Target, a bacterial ChrR-like cupin domain-containing protein: MAKSSDDANVDLRVPVAVHVESLAWLPSPSPTVWRRTLYREGGEFGPVTSVVRYDARSAFAPHSHPEGEEILVLEGVFSDEHGDYPAGTYLLNPPGSSHKPASREGCVLFVRLRQYGGEGRLARALDTNALDWTATDNADVLERPLYAQAGFPETISLQQWRPGARVSIPGSDRPREILVLEGAVESPLGVHPATSWLRWPASSGGVELQAPGGARVYCR

Starting design, a 64-residue minibinder: SEGLSEEERQLAGMLERFHRSFAEIVLKRFRARGGRLSREDVEELQREYRRLYRQMLLNLYDKV

Predicted structure:
């Protein structure tokens, strides 16, 4: 059917499913940094959710993130002056933080910009591969919590869904998001293999999902 | 280069890389259609160009 005239998925009332590999890599000012935009609202100062590729020997000039930055390293090694962050690293850089990003071998990142405003947010830097999987109310689902902080609305985790899992995601006053990292997820919109990004509107009444072959997902 | 600022060189490079990438999209469509582009193919490519070009220009604002 006709695609929304807004190719950056700005209408939060519309459920979205994007197979990331179907998107073109678009250039940035740096010749070695490329982007696949999933969500963008507004121009220079709006929120952005994207997948970003750094080619080998990439670097960006130092910069700050006035409304925060979230990164999940999907492939390779991302670096800044504070260290090296291999695949599976989760970073939350609160508002006003700055860094000088680079990647010697190249990397692919899931990135959320300008979506973590407010004072008092704590930074996170986690090797998610070292976290314990913990039980949930669903016997087919384990989780690794990544971020939840009193006074802020976001709850972010990784989840492992067993083959045959049925997962009911309840409605919420905020949009819900899933990034499929491994396996595949089935939804009313179809079958979503890794790497796919899904978003459901606030107050949508929830959604029923399935993973016949199992899946690993980022949930927000 | 004395003719362009650094910012102008960056934008020119983005535009060059974009059009190289889009040329590949057009060529892929052309091959898939057996060496032809119908009117409908051209219209679809025009819509895709507008969408991707806008997304690419907005990358001027993103930092990571």
């Amino acid at each position: 059917m006709a695609k929304s005239s807004d190719d950056a998925n700005v209408d939060l009332r519309v459920p979205v499913a994007v197979h990331v590999e179907s998107l073109a890599w678009l250039p940035s000012p740096s010749p070695t940094v490329w982007r696949r935009t999933l969500y963008r609202e507004g121009g220079e100062f709006g929120p952005v959710t994207s997948v970003v590729r750094y080619d080998a020997r990439s670097a960006f000039a130092p910069h700050s993130h006035p409304e925060g930055e979230e990164i999940l390293v999907l492939e390779g090694v991302f670096s800044d002056e504070h260290g090296d962050y291999p695949a599976g690293t989760y970073l939350l850089n609160p508002p006003g933080s700055s860094h000088k990003p680079a990647s010697r071998e190249g990397c692919v990142l899931f990135v959320r910009l300008r979506q973590y405003g407010g004072e008092g947010r704590l930074a996170r830097a986690l090797d998610t591969n070292a976290l314990d999987w913990t039980a949930t109310d669903n016997a087919d689902v384990l989780e690794r919590p990544l971020y939840a902080q009193a006074g802020f609305p976001e709850t972010i985790s990784l989840q492992q869904w067993r083959p045959g899992a049925r997962v009911s995601i309840p409605g919420s006053d905020r949009p819900r998001e899933i990034l499929v990292l491994e396996g595949a997820v089935e939804s009313p919109l179809g079958v979503h293999p890794a790497t796919s990004w899904l978003r459901w509107p606030a107050s949508s009444g929830g959604v029923e999902l399935q993973a016949p072959g199992g899946a690993r997902v980022y949930c927000r | 280069s004395e003719g362009l600022s650094e910012e102008e060189r960056q934008l020119a490079g983005m535009l060059e890389r974009f059009h190289r990438s889009f040329a590949e999209i057009v060529l892929k469509r052309f091959r898939a259609r057996g060496g032809r582009l119908s009117r409908e193919d051209v219209e679809e490519l025009q819509r895709e160009y507008r969408r991707l070009y806008r997304q690419m220009l907005l990358n001027l604002y993103d930092k990571v």

The binder's two helices meet the target loop running from Leu26 to Pro31. The second helix continues past target Arg35 and Arg40, both on strands, and ends in a short tail near target His63 and Leu113. All structures and outcomes here are model predictions, so experiments might tell a different story. Each step edits the binder and is compared with the baseline, the best design so far.

## Step 1: Position 18

Phe18Ile gives a far poorer predicted binder and is dropped. On the first helix, Phe18 rests against target Leu26 and Pro27, and a smaller, branched side chain may cover this nonpolar patch less well. The variant cannot be placed reliably, so its contacts are unknown.

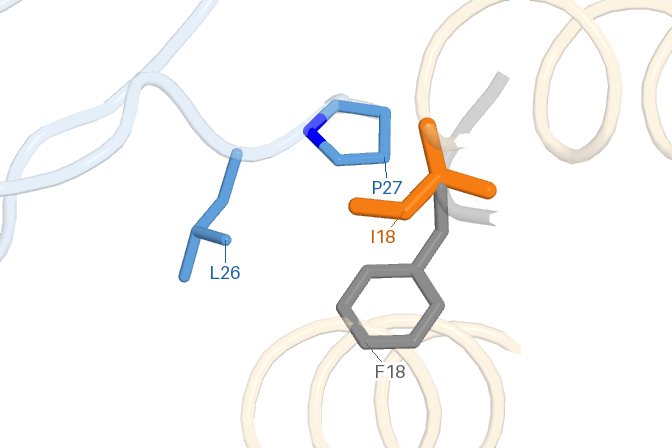
Phe18Ile beside target Leu26 and Pro27, with the old side chain gray, the new one orange and target residues blue. Here and below, any dashes link polar atoms that lie close in one sampled model; the text counts only contacts that most of the models share.

## Step 2: Positions 51 and 59

With Arg51Lys+Asn59Gln, both on the second helix, the modelled interface deteriorates, and the baseline stands. Lys51 picks up target Asp6, while Gln59 keeps asparagine's hydrogen bond to the target Pro27 backbone and adds one to Arg35. Losses elsewhere, including binder Met56 against target Leu26, may outweigh these gains.

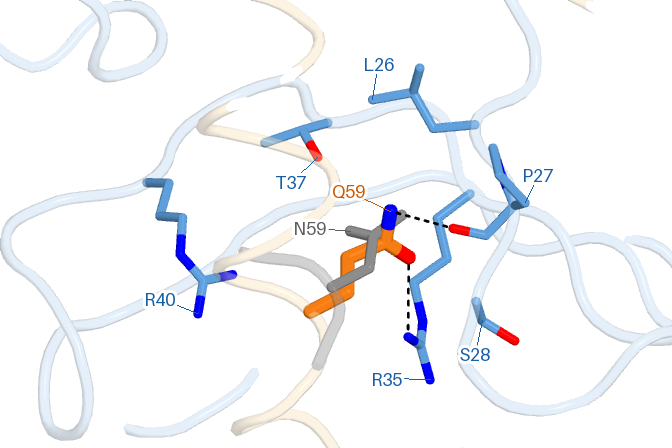
Asn59Gln with target Pro27, Arg35 and Arg40.

## Step 3: Position 61

Tyr61Phe is a better predicted binder and becomes the baseline. Either ring, at the end of the second helix, lies against target Gly43 and Glu44, so the hydroxyl appears dispensable. Removing it may let the tail settle differently, since binder Asp62 gains a salt bridge to target Arg114.

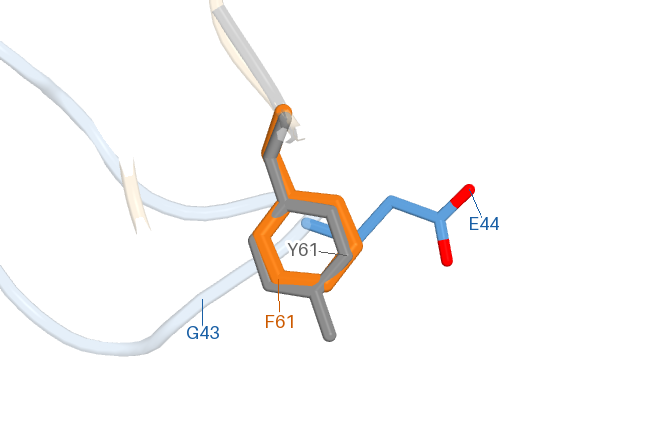
Tyr61Phe beside target Gly43 and Glu44.

## Step 4: Positions 56 and 62

Met56Tyr+Asp62Glu yields a much poorer predicted binder, with no dependable placement, and is discarded. In the baseline, Met56 covers target Leu26 and Pro27, and Asp62 pairs with target Arg40 and Arg114. Tyrosine adds bulk and glutamate holds the charge farther out, so either could spoil the fit.

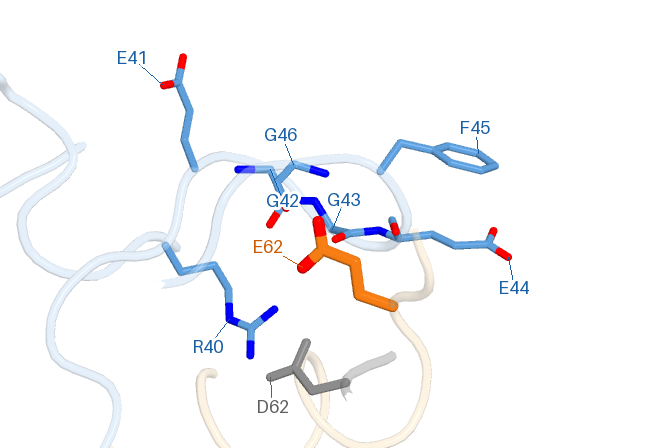
Asp62Glu, overlaid on the baseline pose, near target Arg40 through Gly46.

## Step 5: Positions 56 and 63

The modelled interface deteriorates sharply with Met56Leu+Lys63Gln, so neither edit is kept. Leu56 still reaches target Pro27 but loses Leu26, while Gln63 touches target His63 as lysine does. The shorter reach of leucine is a plausible cause, though the pair leaves blame unsettled.

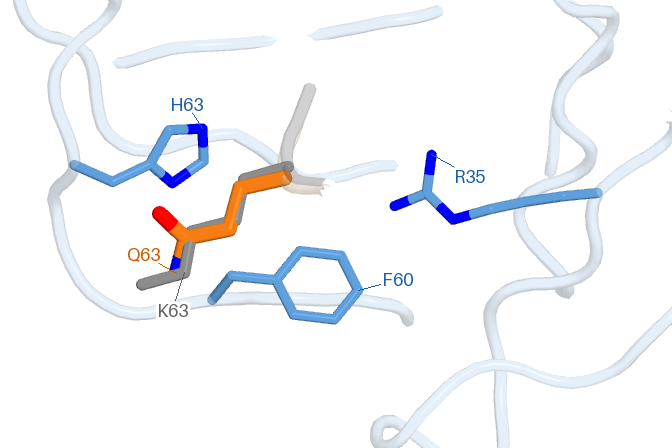
Lys63Gln with target Arg35, Phe60 and His63.

## Step 6: Position 63

Lys63Pro improves the modelled interface and is carried forward. Proline keeps the contact with target His63, adds His65, and forms a backbone hydrogen bond to target Arg35. Its ring restricts backbone rotation, which may hold the tail in a suitable shape. Farther away, binder Arg50 gains a salt bridge to target Asp6.

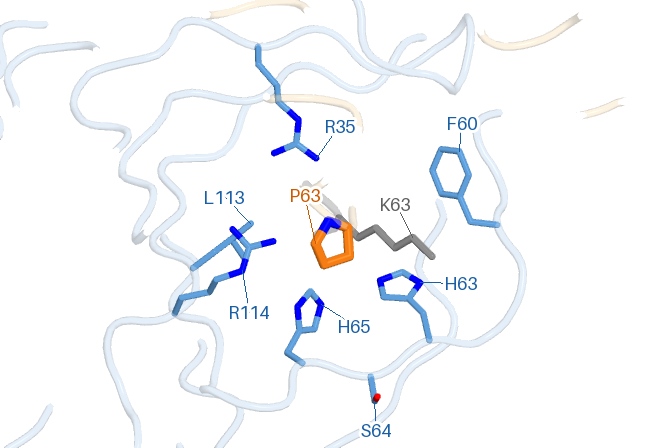
Lys63Pro among target Arg35, His63 and His65.

## Step 7: Positions 14 and 21

Met14Leu+Ser21Met leaves predicted binding about the same, and the baseline holds. Leu14 retains target Pro27 and Ser28 but gives up Pro29. Met21, like serine, only grazes the surface around target Trp25. Both first-helix positions seem to allow some variation, unless the effects cancel.

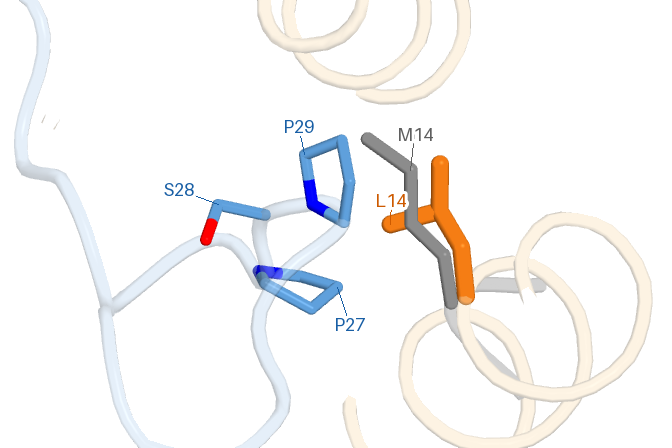
Met14Leu beside target Pro27, Ser28 and Pro29.

## Step 8: Position 21

Ser21His makes a poorer predicted binder and is set aside. Histidine turns serine's glancing approach into contact with target Ala24, but binder Arg50 and Arg54 lose touch with target Asp6. Accommodating a rigid ring here may shift the binder elsewhere.

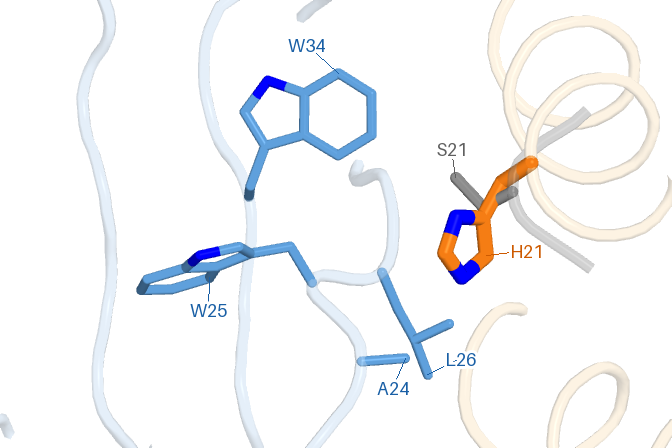
Ser21His with target Ala24, Trp25 and Trp34.

## Step 9: Positions 17 and 18

Under Arg17Met+Phe18Trp the modelled interface deteriorates, and both edits are dropped. Met17 stays against target Pro27 and Trp34 but loses Pro31 and arginine's hydrogen bond to the Ser28 backbone. Trp18 keeps target Leu26 and loses Pro27, so a bigger ring need not cover more. Either edit could be responsible.

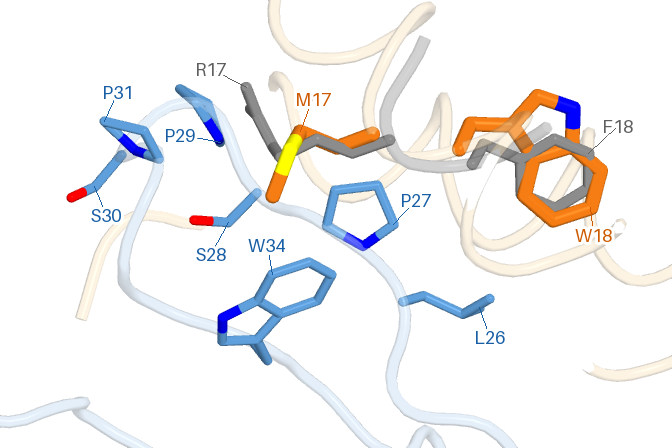
Arg17Met+Phe18Trp along target Leu26 through Pro31 and Trp34.

## Step 10: Position 52

Predicted binding is essentially unchanged by Leu52Met, which is not adopted. Both side chains reach from the second helix to target Leu26, suggesting that either nonpolar shape serves.

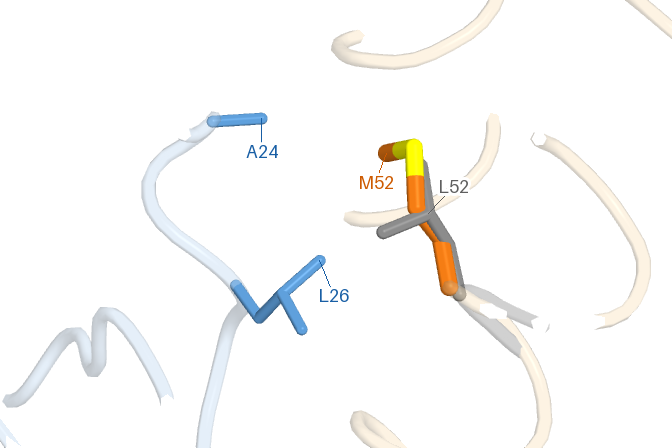
Leu52Met near target Ala24 and Leu26.

## Step 11: Position 10

Gln10Val is about as good a predicted binder as the baseline, which stays. Valine sits against target Pro29, which glutamine only brushes, but closer contact at this edge of the site apparently adds little.

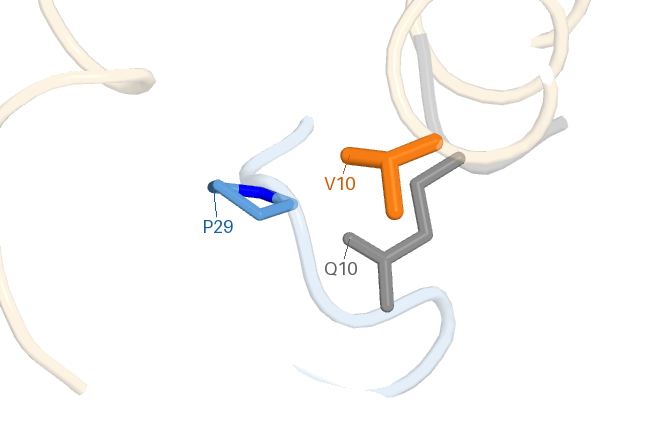
Gln10Val beside target Pro29.

## Step 12: Positions 50 and 63

Arg50Ser+Pro63Asn is a far poorer predicted binder and goes no further. Ser50 loses the salt bridge to target Asp6. Asn63 keeps target His63 but loses His65 and the backbone bond to Arg35. Both the missing charge and a looser tail may contribute.

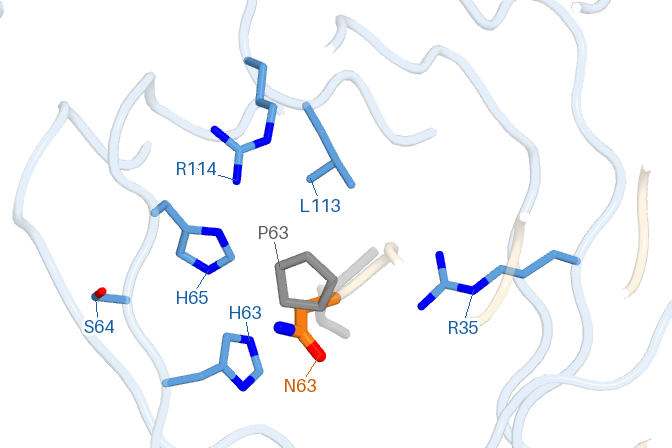
Pro63Asn with target Arg35, His63 and His65.

## Step 13: Position 64

With Val64Tyr the modelled interface deteriorates greatly, so valine stays. This terminal residue nestles among target Val33, Phe60 and His63. Tyrosine gains a backbone bond to target Arg35 but keeps only Phe60 of those neighbours, suggesting that it is too large for the same niche.

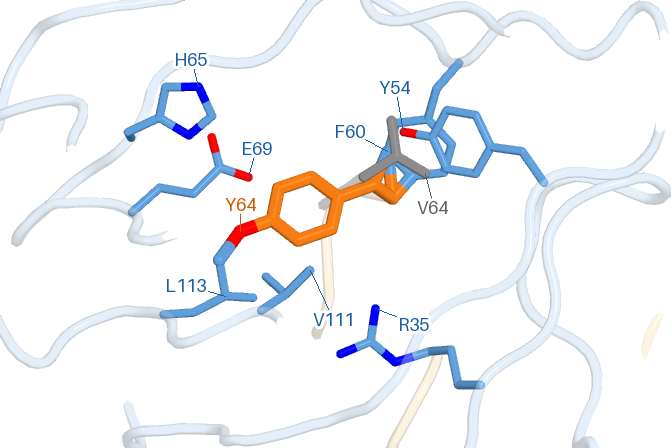
Val64Tyr among target Arg35, Tyr54, Phe60 and His65.

## Step 14: Positions 17 and 51

Arg17Asn+Arg51Tyr produces a poorer predicted binder and is not kept. Tyr51 lies against target Asp6 and Ala8, where arginine hardly makes contact. Asn17, however, loses target Pro31 and the Ser28 backbone bond, as Met17 does in step 9. This points toward a long hydrogen-bond donor, although neither step isolates position 17.

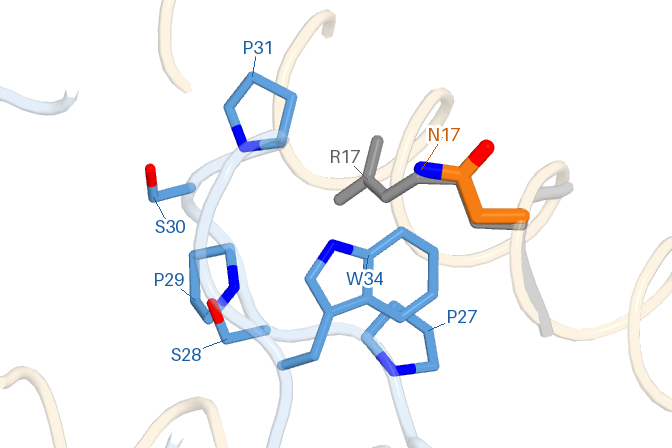
Arg17Asn with target Pro27, Ser28, Pro31 and Trp34.

## Step 15: Position 61

Phe61Val gives a much poorer predicted binder, leaving the baseline in place. Valine preserves the contact with target Glu44 and the backbone bond to Arg114, so its own contacts do not explain the drop. The ring may help position the tail, since binder Asp62 loses its backbone bond to target Arg35.

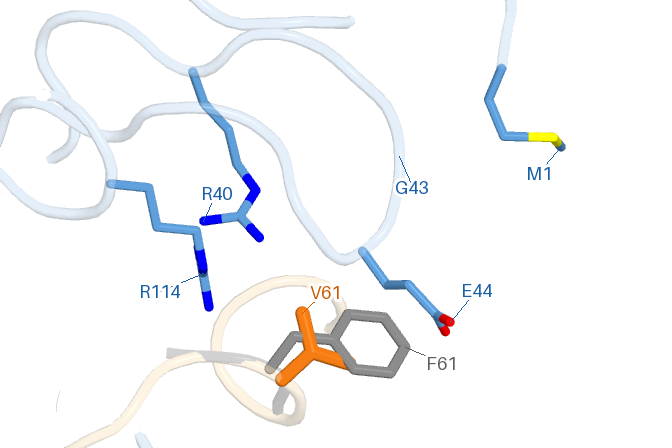
Phe61Val near target Gly43, Glu44 and Arg114.

## Step 16: Position 63

The modelled interface deteriorates with Pro63Asp, and proline is retained. Like asparagine, aspartate touches target His63 but lacks the His65 contact and the backbone bond to Arg35. As a lone edit, it strengthens the inference that proline's shape matters.

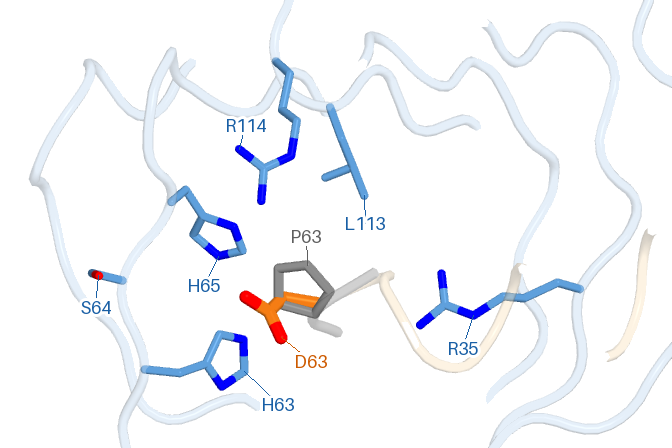
Pro63Asp beside target Arg35, His63 and His65.

## Step 17: Positions 21 and 54

Ser21Val+Arg54His makes a better predicted binder, and both edits enter the baseline. Val21 still only skims the target near Trp25 and Trp34. His54 stays against target Asp6, replaces arginine's salt bridge to Asp7 with a hydrogen bond, and lets go of target Ala2 and Ser4. These contacts offer no clear explanation, and neither edit can be credited alone.

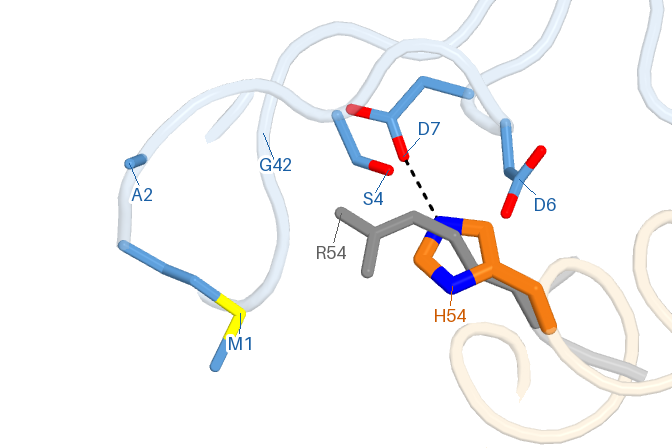
Arg54His with target Ser4, Asp6 and Asp7.

## Step 18: Position 59

Asn59Val is a far poorer predicted binder and is rejected. Valine touches target Arg35, Arg40 and Val48 and gains a backbone bond to Arg35. Its side chain, however, cannot make asparagine's hydrogen bond to the target Pro27 backbone, which probably helps anchor the second helix.

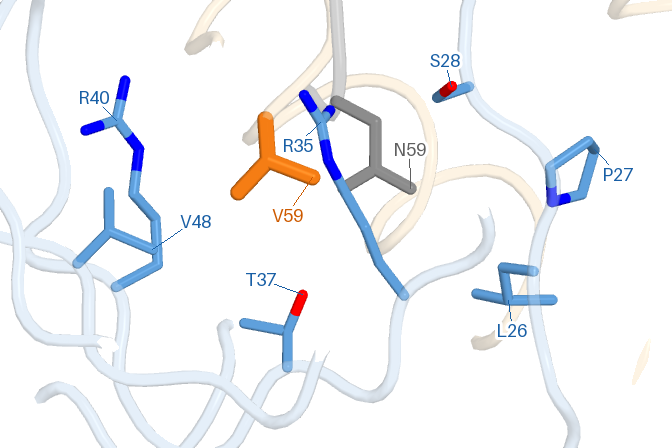
Asn59Val among target Pro27, Arg35, Arg40 and Val48.

## What the target favors

The best design carries Ser21Val+Arg54His+Tyr61Phe+Lys63Pro. It is a far better predicted binder than the start, and its interface is modelled with confidence.

Final sequence: SEGLSEEERQLAGMLERFHRVFAEIVLKRFRARGGRLSREDVEELQREYRRLYHQMLLNLFDPV

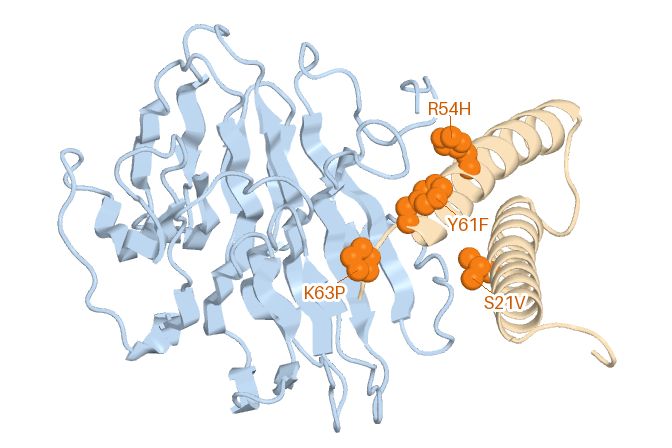
The final complex, with the target pale blue, the binder pale orange and side chains that differ from the start as orange spheres.

Along the target's Leu26 to Pro31 loop, the predictions favor nonpolar cover from binder Phe18 and Met56, with Arg17 and Asn59 donating hydrogen bonds to the target backbone. The evidence for Arg17 and Met56 comes only from paired edits. Binder positions 10, 14 and 52 appear more forgiving, and Val21 and His54 are favored together.

At the binder's far end, they favor a plain aromatic ring at 61, a rigid proline at 63 and a compact valine at 64. The short, acidic Asp62 seems to suit target Arg40 and Arg114, though it too is changed only in a pair.

The predictions argue against small branched side chains at binder positions 18, 59 and 61, histidine at 21, aspartate at 63 and a bulky ring at 64. Throughout, an added contact is no guarantee of a better predicted binder, especially when existing packing or hydrogen bonds are lost along the way.